# Mutating a minibinder against ribosomal protein uL22

The target is the bacterial large ribosomal subunit protein uL22.

Target sequence: MLKESKCQVKFIRQSPYKVRFVLDSVRGKKVNYALSSLNFSNKKAAVFIQKALNSAVSNFSQANENFDSDLLYVKEAFVDEGPKIKRFRPRAMGRASKILKRTSHLTVVVGEKGK

Starting binder sequence: SYKKLKKKATKAAKKFLKLYVKGKKGKAKKFLIKFLNKLSFSDMKKLYAIAYITFLKEIQKVKKDKKLYKIYKKAMKKYIKIFNKVFKEKEAKQ

Predicted starting complex, target first:
């Protein structure tokens, strides 16, 4: 029986700052709160965090058939900086400017309180 | 109370799934909309996670049946779509 389940979502095309902003609102919270909060959020980052949280909860469910969902919580949640992606934006007179798009690696760990 | 809501939400999610799997998708939708419309906005906010986890547990029970697993996942997606629509309608009335 696993005490926790983890999911990583890598190469998120959003800056670590933007992902952390939303992640901070659900870190340490009950999964029931986090699932609802992310589903009703209008933030772009919520989609990626919801994907990670859904996968972590699903992994926990697969490993632990008899768990109390009301005791599930976001045990750990953090964002690492991923590689920067080179992009070109069209500019006047046939030019293109180089931009570096930041990416993120998101980790979400769920556990059952009291275990 | 939360315990009463959890029981009702779990039962409703399982009934929706049962109807959907039987091919009675219209009946499943009608049942769910009626159930959700009876809930307060506060209760409906609490219900999302209960229903989501109920579906995850039911999907796990059928993971070895590839066809049924796919149907259960589709049912969950349909449930969430209907839920979010009713939720937005209730939210606008606050």
């Amino acid at each position: 029986m696993l005490k926790e389940s983890k999911c990583q979502v890598k190469f998120i095309r959003q800056s670590p700052y933007k992902v952390r902003f939303v992640l901070d609102s659900v870190r340490g919270k009950k999964v029931n709160y986090a699932l609802s909060s992310l589903n009703f959020s209008n933030k772009k980052a919520a989609v990626f965090i919801q994907k990670a949280l859904n996968s972590a909860v699903s992994n926990f469910s697969q490993a632990n058939e008899n768990f109390d969902s009301d005791l599930l919580y976001v045990k750990e949640a953090f964002v690492d900086e991923g590689p920067k992606i080179k992009r070109f934006r069209p500019r006047a007179m046939g030019r293109a400017s180089k931009i570096l798009k930041r990416t993120s690696h998101l980790t979400v760990v769920v556990g059952e309180k009291g275990k | 109370s939360y315990k009463k809501l959890k029981k009702k939400a779990t039962k409703a999610a399982k009934k929706f799934l049962k109807l959907y799997v039987k091919g009675k998708k219209g009946k499943a939708k009608k049942f769910l909309i009626k159930f959700l419309n009876k809930l307060s906005f506060s209760d409906m906010k609490k219900l999302y996670a209960i229903a989501y986890i109920t579906f995850l547990k039911e999907i796990q029970k059928v993971k070895k049946d590839k066809k049924l697993y796919k149907i259960y996942k589709k049912a969950m997606k349909k449930y969430i779509k209907i839920f979010n629509k009713v939720f937005k309608e209730k939210e606008a009335k606050q």

All structures and outcomes here come from computation, so each gain or loss of affinity is a prediction and none was measured.

## Trial 1: L56V

L56, on the binder's third helix, lay against target V57 and S58 and was shortened to valine. Predicted affinity rose, and this variant became the working design.

The valine only grazed target V57, S58 and S61, and binder Y48 lost its contact with target F40. The contacts do not explain the gain, although a smaller hydrophobic side chain may have let the helix settle more comfortably.

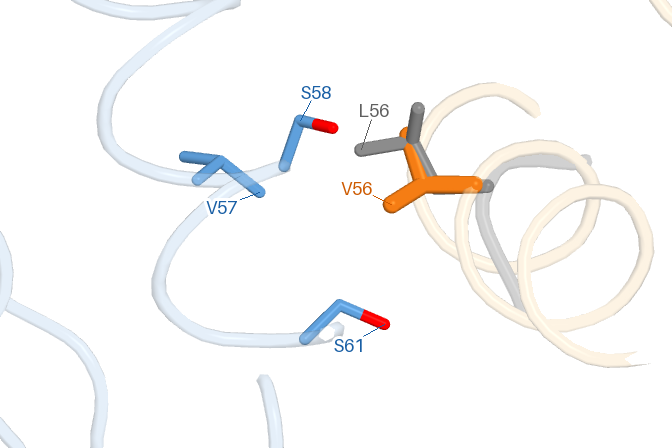
L56V beside target V57, S58 and S61, with the old side chain in gray, the new one in orange and target residues in blue. These views use one predicted model apiece and draw its polar contacts as dashes; the text counts only contacts that most of the models share.

## Trial 2: A49V

Binder A49, also on helix 3, rested its methyl group on target N32 and L35. With valine in its place, predicted affinity fell sharply.

No reliable binding mode emerged. The two helices probably approach so closely here that a side chain branching at its first carbon has nowhere to go.

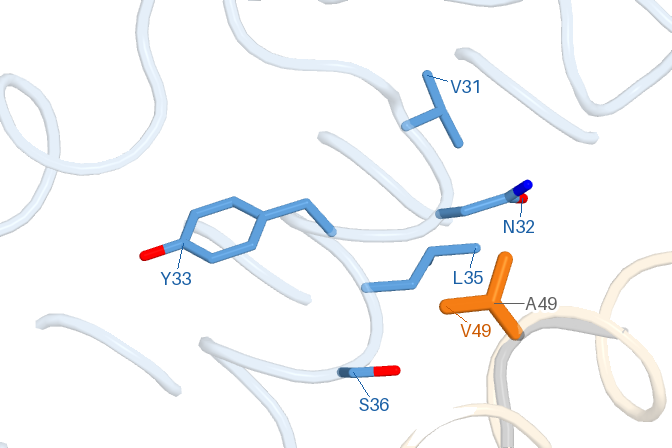
A49V, overlaid on the working design's pose, near target N32, L35 and S36.

## Trial 3: I53Q

Glutamine replaced binder I53, which sat against target L35, F67 and S69. The result was a steep fall in predicted affinity.

The binder could no longer be placed with confidence. Target L35 and F67 make this patch largely hydrophobic, and an amide buried there would likely give up its water without finding good hydrogen-bond partners.

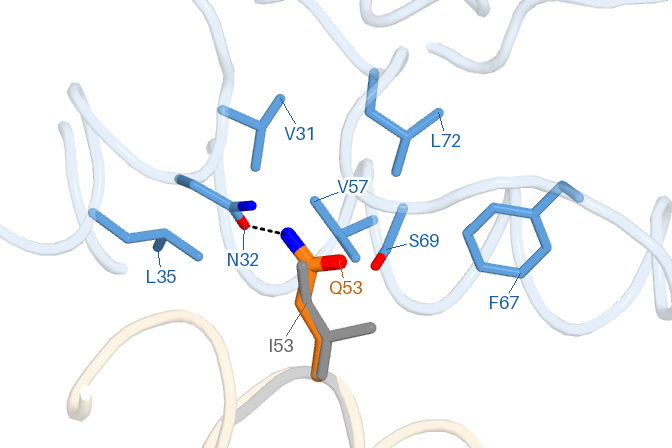
I53Q among target V31, L35, V57, F67 and S69.

## Trial 4: Y2F, K6H, I53V and V56I

On the binder's first helix, Y2 lay against target D70 and hydrogen-bonded to it, while K6 formed salt bridges with target D68 and D70. On helix 3, I53 covered the hydrophobic patch and V56 brushed target V57, S58 and S61. Mutating all four made predicted affinity fall a long way.

The complex was too uncertain to interpret. Phenylalanine lacks the tyrosine hydroxyl and histidine is mostly neutral, so the hold on the aspartates may have weakened, but the helix 3 mutations could equally have been responsible.

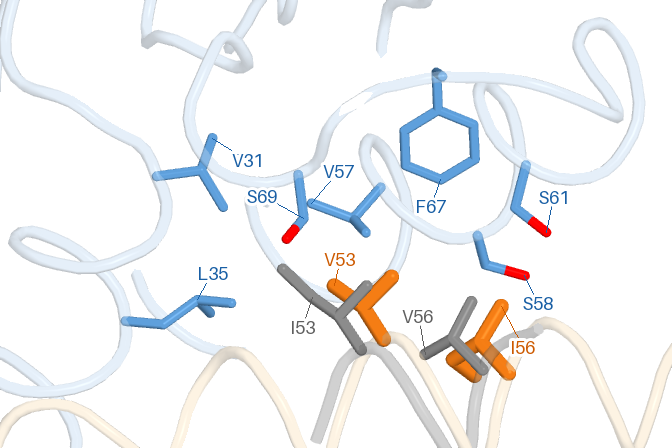
I53V and V56I with target L35, V57, S58, S61 and F67.

## Trial 5: K6H, K45L, A49K and Q60L

Besides K6, with its salt bridges, this trial altered three binder residues on helix 3. K45 made a backbone hydrogen bond with target S36, A49 sat against target N32 and L35, and Q60 leaned on target Q62. Predicted affinity fell heavily.

There was no dependable model of the complex. Lysine at position 49 was a natural suspect, since even valine had been poorly tolerated there, but its effect was not separated from the others.

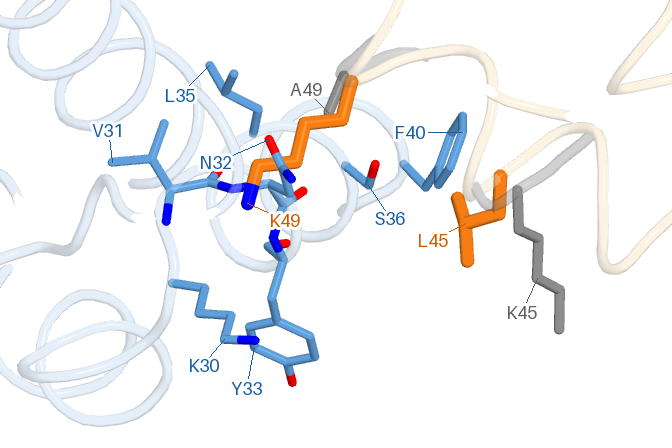
K45L and A49K, superimposed on the working design's pose, near target N32, L35, S36 and F40.

## Trial 6: K6H and I53V

Two mutations from trial 4 were tried as a pair, at the binder lysine that paired with target D68 and D70 and the isoleucine that met target L35, F67 and S69. Together they brought a large fall in predicted affinity.

The binder's placement was uncertain, so this pair could disrupt the modelled complex without Y2F or V56I. Lost charge, a missing methyl group in the hydrophobic patch, or both might account for it.

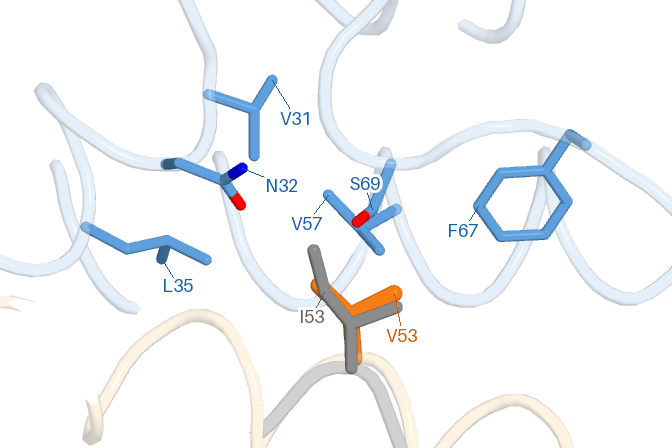
I53V facing target L35, V57, F67 and S69.

## Trial 7: N84Y

N84, on the binder's fourth helix, hydrogen-bonded to target N39 and was exchanged for tyrosine. Predicted affinity fell far below that of the working design.

The tyrosine still hydrogen-bonded to target N39 and also lay against it, but distant contacts shifted. Binder Y52 left target L35 and moved its hydrogen bond to the backbone of target N54. Binder Y2 stopped resting on target D70 and bonded to target N32, while K6 gained a bond to target S69. The bulky ring probably nudged the whole binder into a poorer fit.

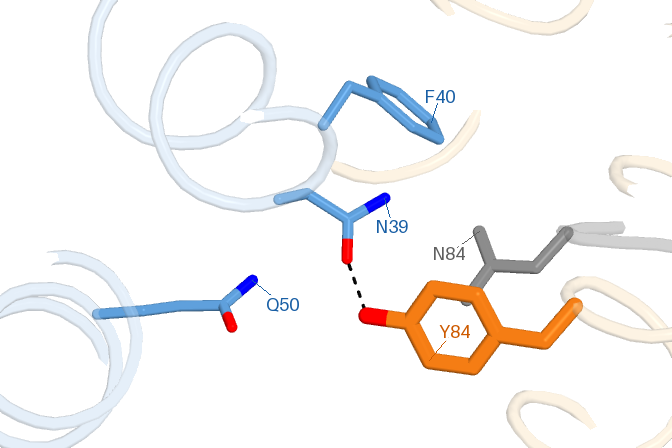
N84Y next to target N39, F40 and Q50.

## Trial 8: Y2K, Y52F, I53F and Q60R

Binder Y2 had engaged target D70, and Y52 had lain on target L35 and N54, hydrogen-bonding to the latter. I53 had occupied the hydrophobic patch, and Q60 had touched target Q62. With all four mutated, predicted affinity was essentially unchanged, and the working design was kept.

Binder F53 spread over target V31, L35, V57, F67, S69 and L72, suggesting room for a larger nonpolar group. F52 gave up the hydrogen bond but reached target V57, R60 bonded to the backbone of target S61 and Q62, and Y48 regained target F40. Against that, binder K2 hardly reached target D70, A49 lost target L35, and K45 and K57 lost their backbone hydrogen bonds. Gains and losses may have cancelled.

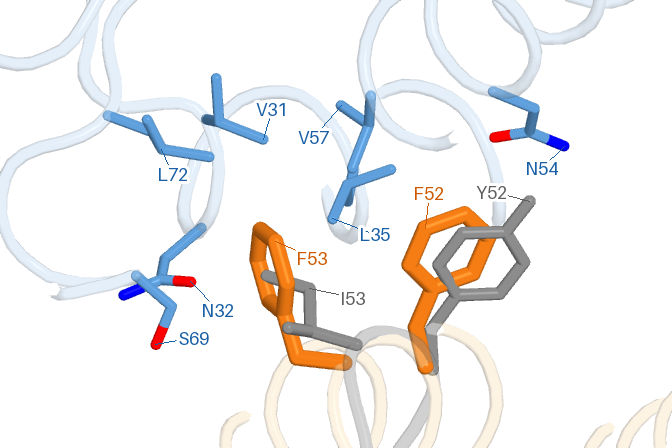
I53F and Y52F among target V31, L35, N54, V57, S69 and L72.

## Trial 9: A49I and K57R

Binder A49 adjoined target N32 and L35, while K57 lay along target F67 and hydrogen-bonded to its backbone. Predicted affinity fell steeply when they became isoleucine and arginine.

No convincing complex was found. Arginine preserves the charge and long stem of lysine, so crowding at position 49 seemed the likelier cause, though neither mutation was tested alone.

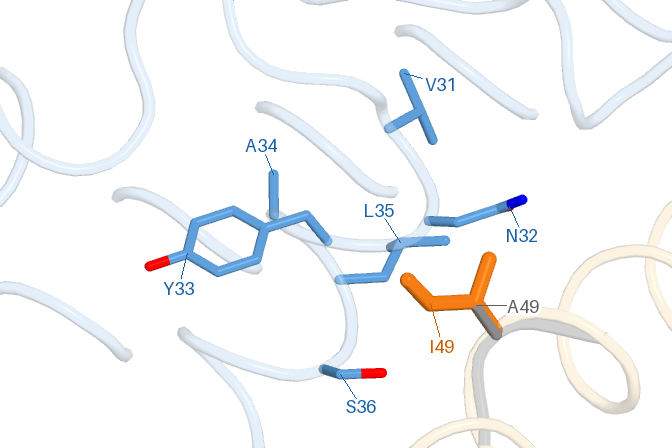
A49I, laid over the working design's pose, beside target N32, L35 and S36.

## Trial 10: A49M, I53L, F83M and F87Q

This trial changed binder A49 and I53, on either side of target L35, along with F83 and F87, the helix 4 rings that rested on target F40. A large fall in predicted affinity followed.

The binding mode was left unresolved. Methionine may have been too big for position 49 despite its flexibility, but the variant also reshaped position 53 and removed both rings, so no single cause could be assigned.

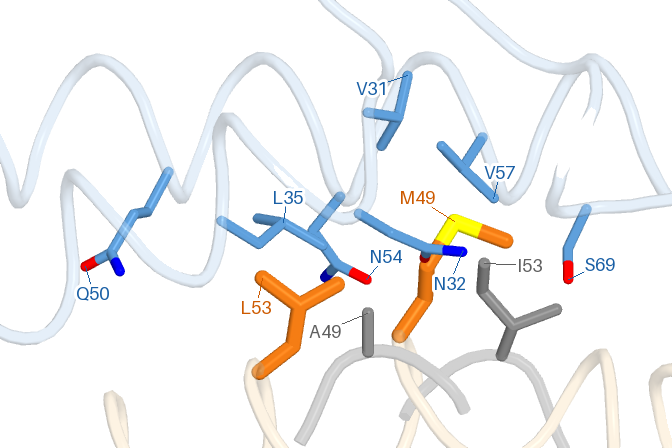
A49M and I53L near target V31, N32, L35 and V57.

## Trial 11: Y48H and I53N

Binder Y48 lay across target L35 and N39 and hydrogen-bonded to N39, while I53 met target L35, F67 and S69. Substituting histidine and asparagine sent predicted affinity sharply down.

The binder had no well-defined position on the target. Both replacements were more polar, and probably poor companions for target L35. The result agreed with that of I53Q, although Y48H may have contributed.

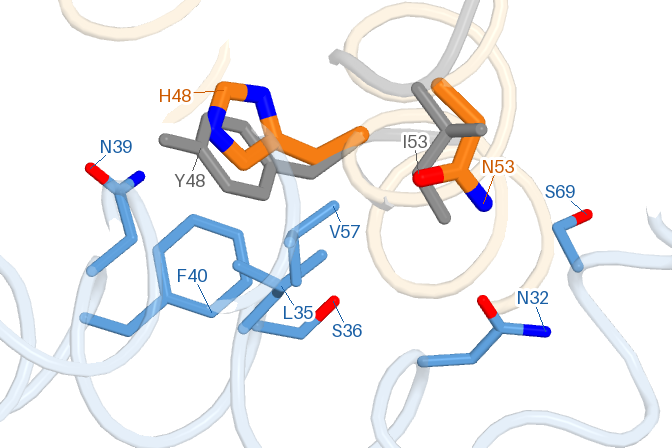
Y48H and I53N, overlaid on the working design's pose, with target L35, N39, F40 and S69.

## Trial 12: Y52F and F87Y

One hydroxyl was removed from the binder and another added. Y52 had touched target L35 and hydrogen-bonded to target N54, and F87 had rested on target F40. Predicted affinity rose, and both mutations entered the working design.

Binder F52 kept its contacts with target L35 and N54 and added V57, while Y87 stayed on target F40. The hydrogen bond to N54 was evidently dispensable. A plain ring may suit the surface between target L35 and V57, but the gain belonged to the pair.

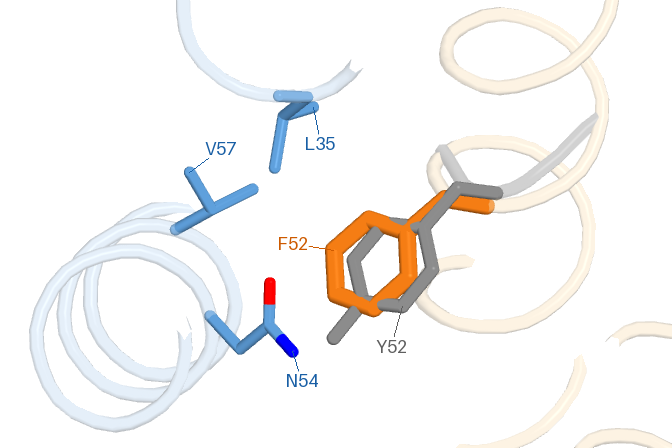
Y52F against target L35, N54 and V57.

## Trial 13: K46I, Q60A, M76L and F83V

Binder K46 on helix 3 and M76 on helix 4 had no persistent contact with the target. Q60 by now touched target S61 and Q62, and F83 lay on target F40. Changing the four together produced a rise in predicted affinity, and all were carried forward.

The new side chains did little directly. Binder I46 brushed target S36, A60 retained target Q62, L76 stayed clear of the target, and V83 only skimmed target F40. Binder Y48, however, now lay against target S36 and F40 and hydrogen-bonded to N39. Trimming nearby bulk may have let it seat better, though no mutation could be credited individually.

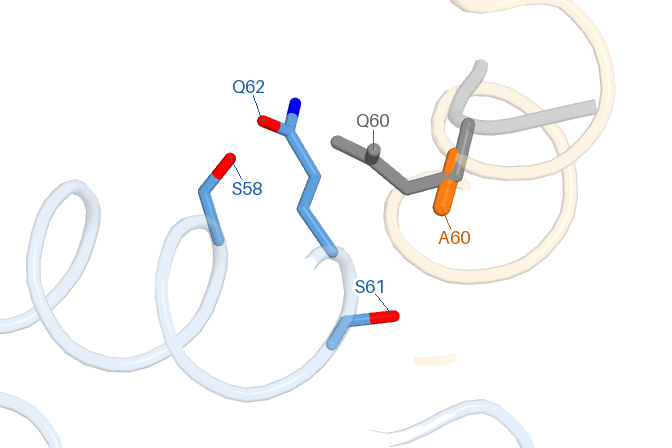
Q60A beside target S58, S61 and Q62.

## Trial 14: F52S

Serine took the place of binder F52, whose ring spanned target L35, N54 and V57. Predicted affinity fell markedly.

No trustworthy arrangement of the two proteins remained. Since both tyrosine and phenylalanine had been accommodated here, the ring was probably what mattered, with serine too small and polar to cover the same surface.

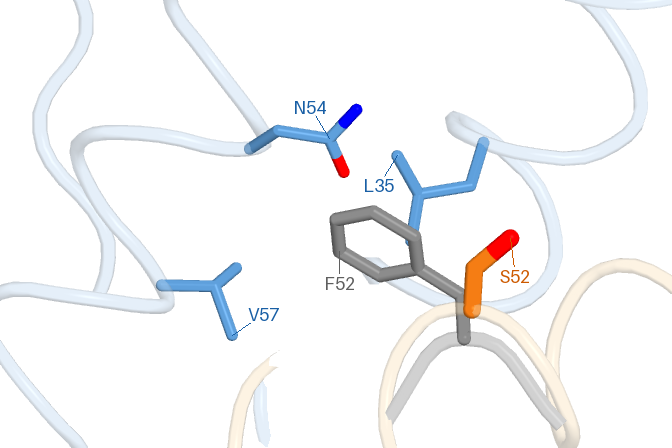
F52S opposite target L35, N54 and V57.

## Trial 15: K45R, Y48A, A60N and N84S

Binder K45 made its backbone hydrogen bond with target S36 and touched F40. Y48 covered target L35, S36, N39 and F40, hydrogen-bonding to N39 and Q50. A60 met target Q62, and N84 bonded to target N39. This set of mutations made predicted affinity fall substantially.

Binder A48 and S84 barely reached the target, and their predecessors' hydrogen bonds were gone. R45 kept target F40 but not the bond to S36. Binder I53 also lost target L35, and K63 lost its bond to the backbone of target Q62. Small additions, such as binder N60 touching target S61, did not compensate. Emptying the region around target N39 was the likeliest cause.

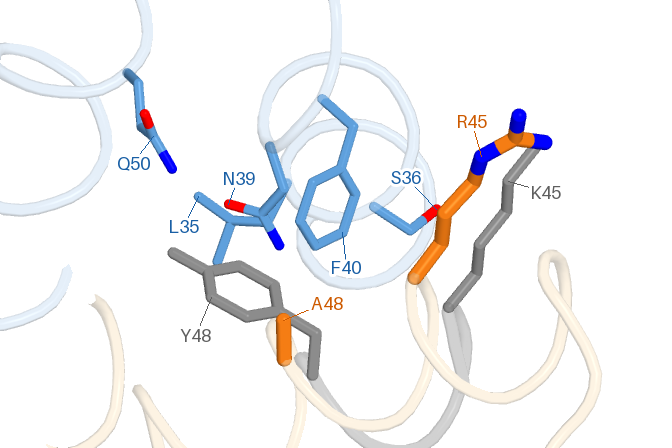
Y48A and K45R near target L35, S36, N39, F40 and Q50.

## Trial 16: Y48M

Binder Y48, with its broad contact from target L35 to F40 and its hydrogen bonds to target N39 and Q50, was changed alone to methionine. The fall in predicted affinity was large.

The complex could not be modelled confidently. Methionine is hydrophobic but has neither a flat ring nor a hydroxyl. Alongside the histidine and alanine variants, this suggested that the site needs tyrosine's combination of reach, shape and hydrogen bonding.

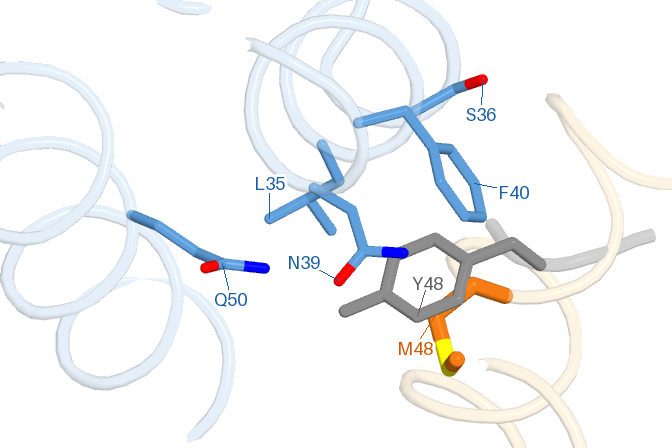
Y48M surrounded by target L35, S36, N39, F40 and Q50.

## Trial 17: I53V and Y87E

Binder I53, on target L35, F67 and S69, was shortened to valine, and Y87, on target F40, became glutamate. Predicted affinity fell by a wide margin.

No credible binding mode was obtained. Every variant containing I53V had fared badly, but it was never tested alone, and a carboxylate would probably be a poor partner for the ring of target F40.

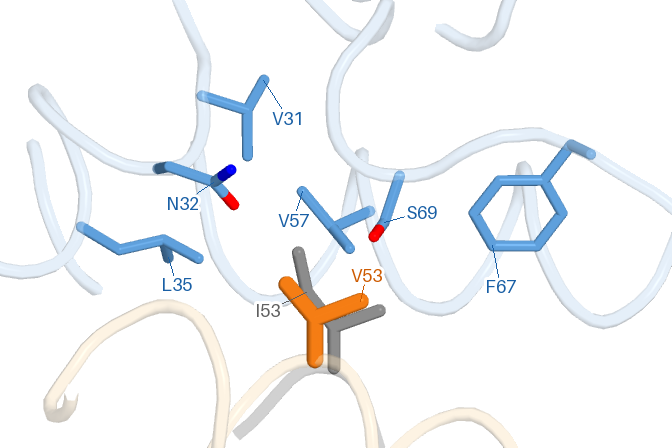
I53V, superimposed on the working design's pose, near target L35, F67 and S69.

## What the predictions favor

The best design came from trial 13 and carried K46I, Y52F, L56V, Q60A, M76L, F83V and F87Y. Its modelled interface was confident, and its predicted affinity was far above that of the starting binder.

Final binder sequence: SYKKLKKKATKAAKKFLKLYVKGKKGKAKKFLIKFLNKLSFSDMKILYAIAFITFVKEIAKVKKDKKLYKIYKKALKKYIKIVNKVYKEKEAKQ

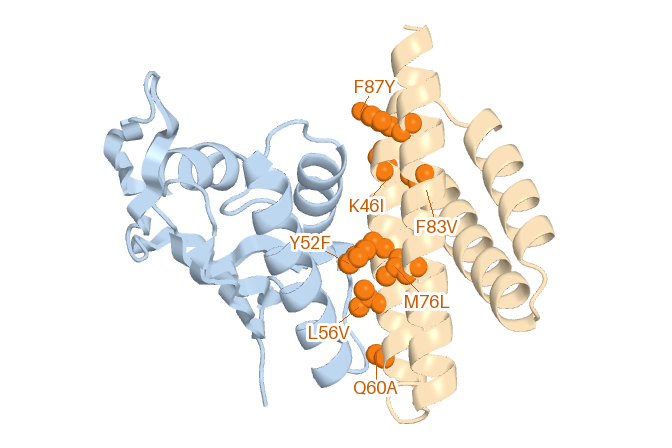
The whole final complex, with the target in pale blue, the binder in pale orange and side chains that differ from the start as orange spheres.

The predictions favor an interface built on binder helix 3, closely fitted around target L35. They call for tyrosine at binder position 48 to cover target F40 and bond to N39 and Q50, a small alanine at 49, and an aromatic ring at 52. Position 53 appears to need a substantial hydrophobic side chain, either isoleucine or possibly phenylalanine, while valine is preferred to leucine at 56.

Around this core, the favored design keeps binder Y2 and K6 on target D70, K45 by target S36, and K57 along target F67. On helix 4 it offers a compact asparagine at 84 to target N39 and a ring at 87 to target F40. Most of these peripheral preferences are less certain, having been tested only in combination, and small residues are tolerated at binder positions 60 and 83.

The predictions argue against added bulk at binder positions 49 and 84, polar side chains at 53, and giving up the rings at 48 or 52.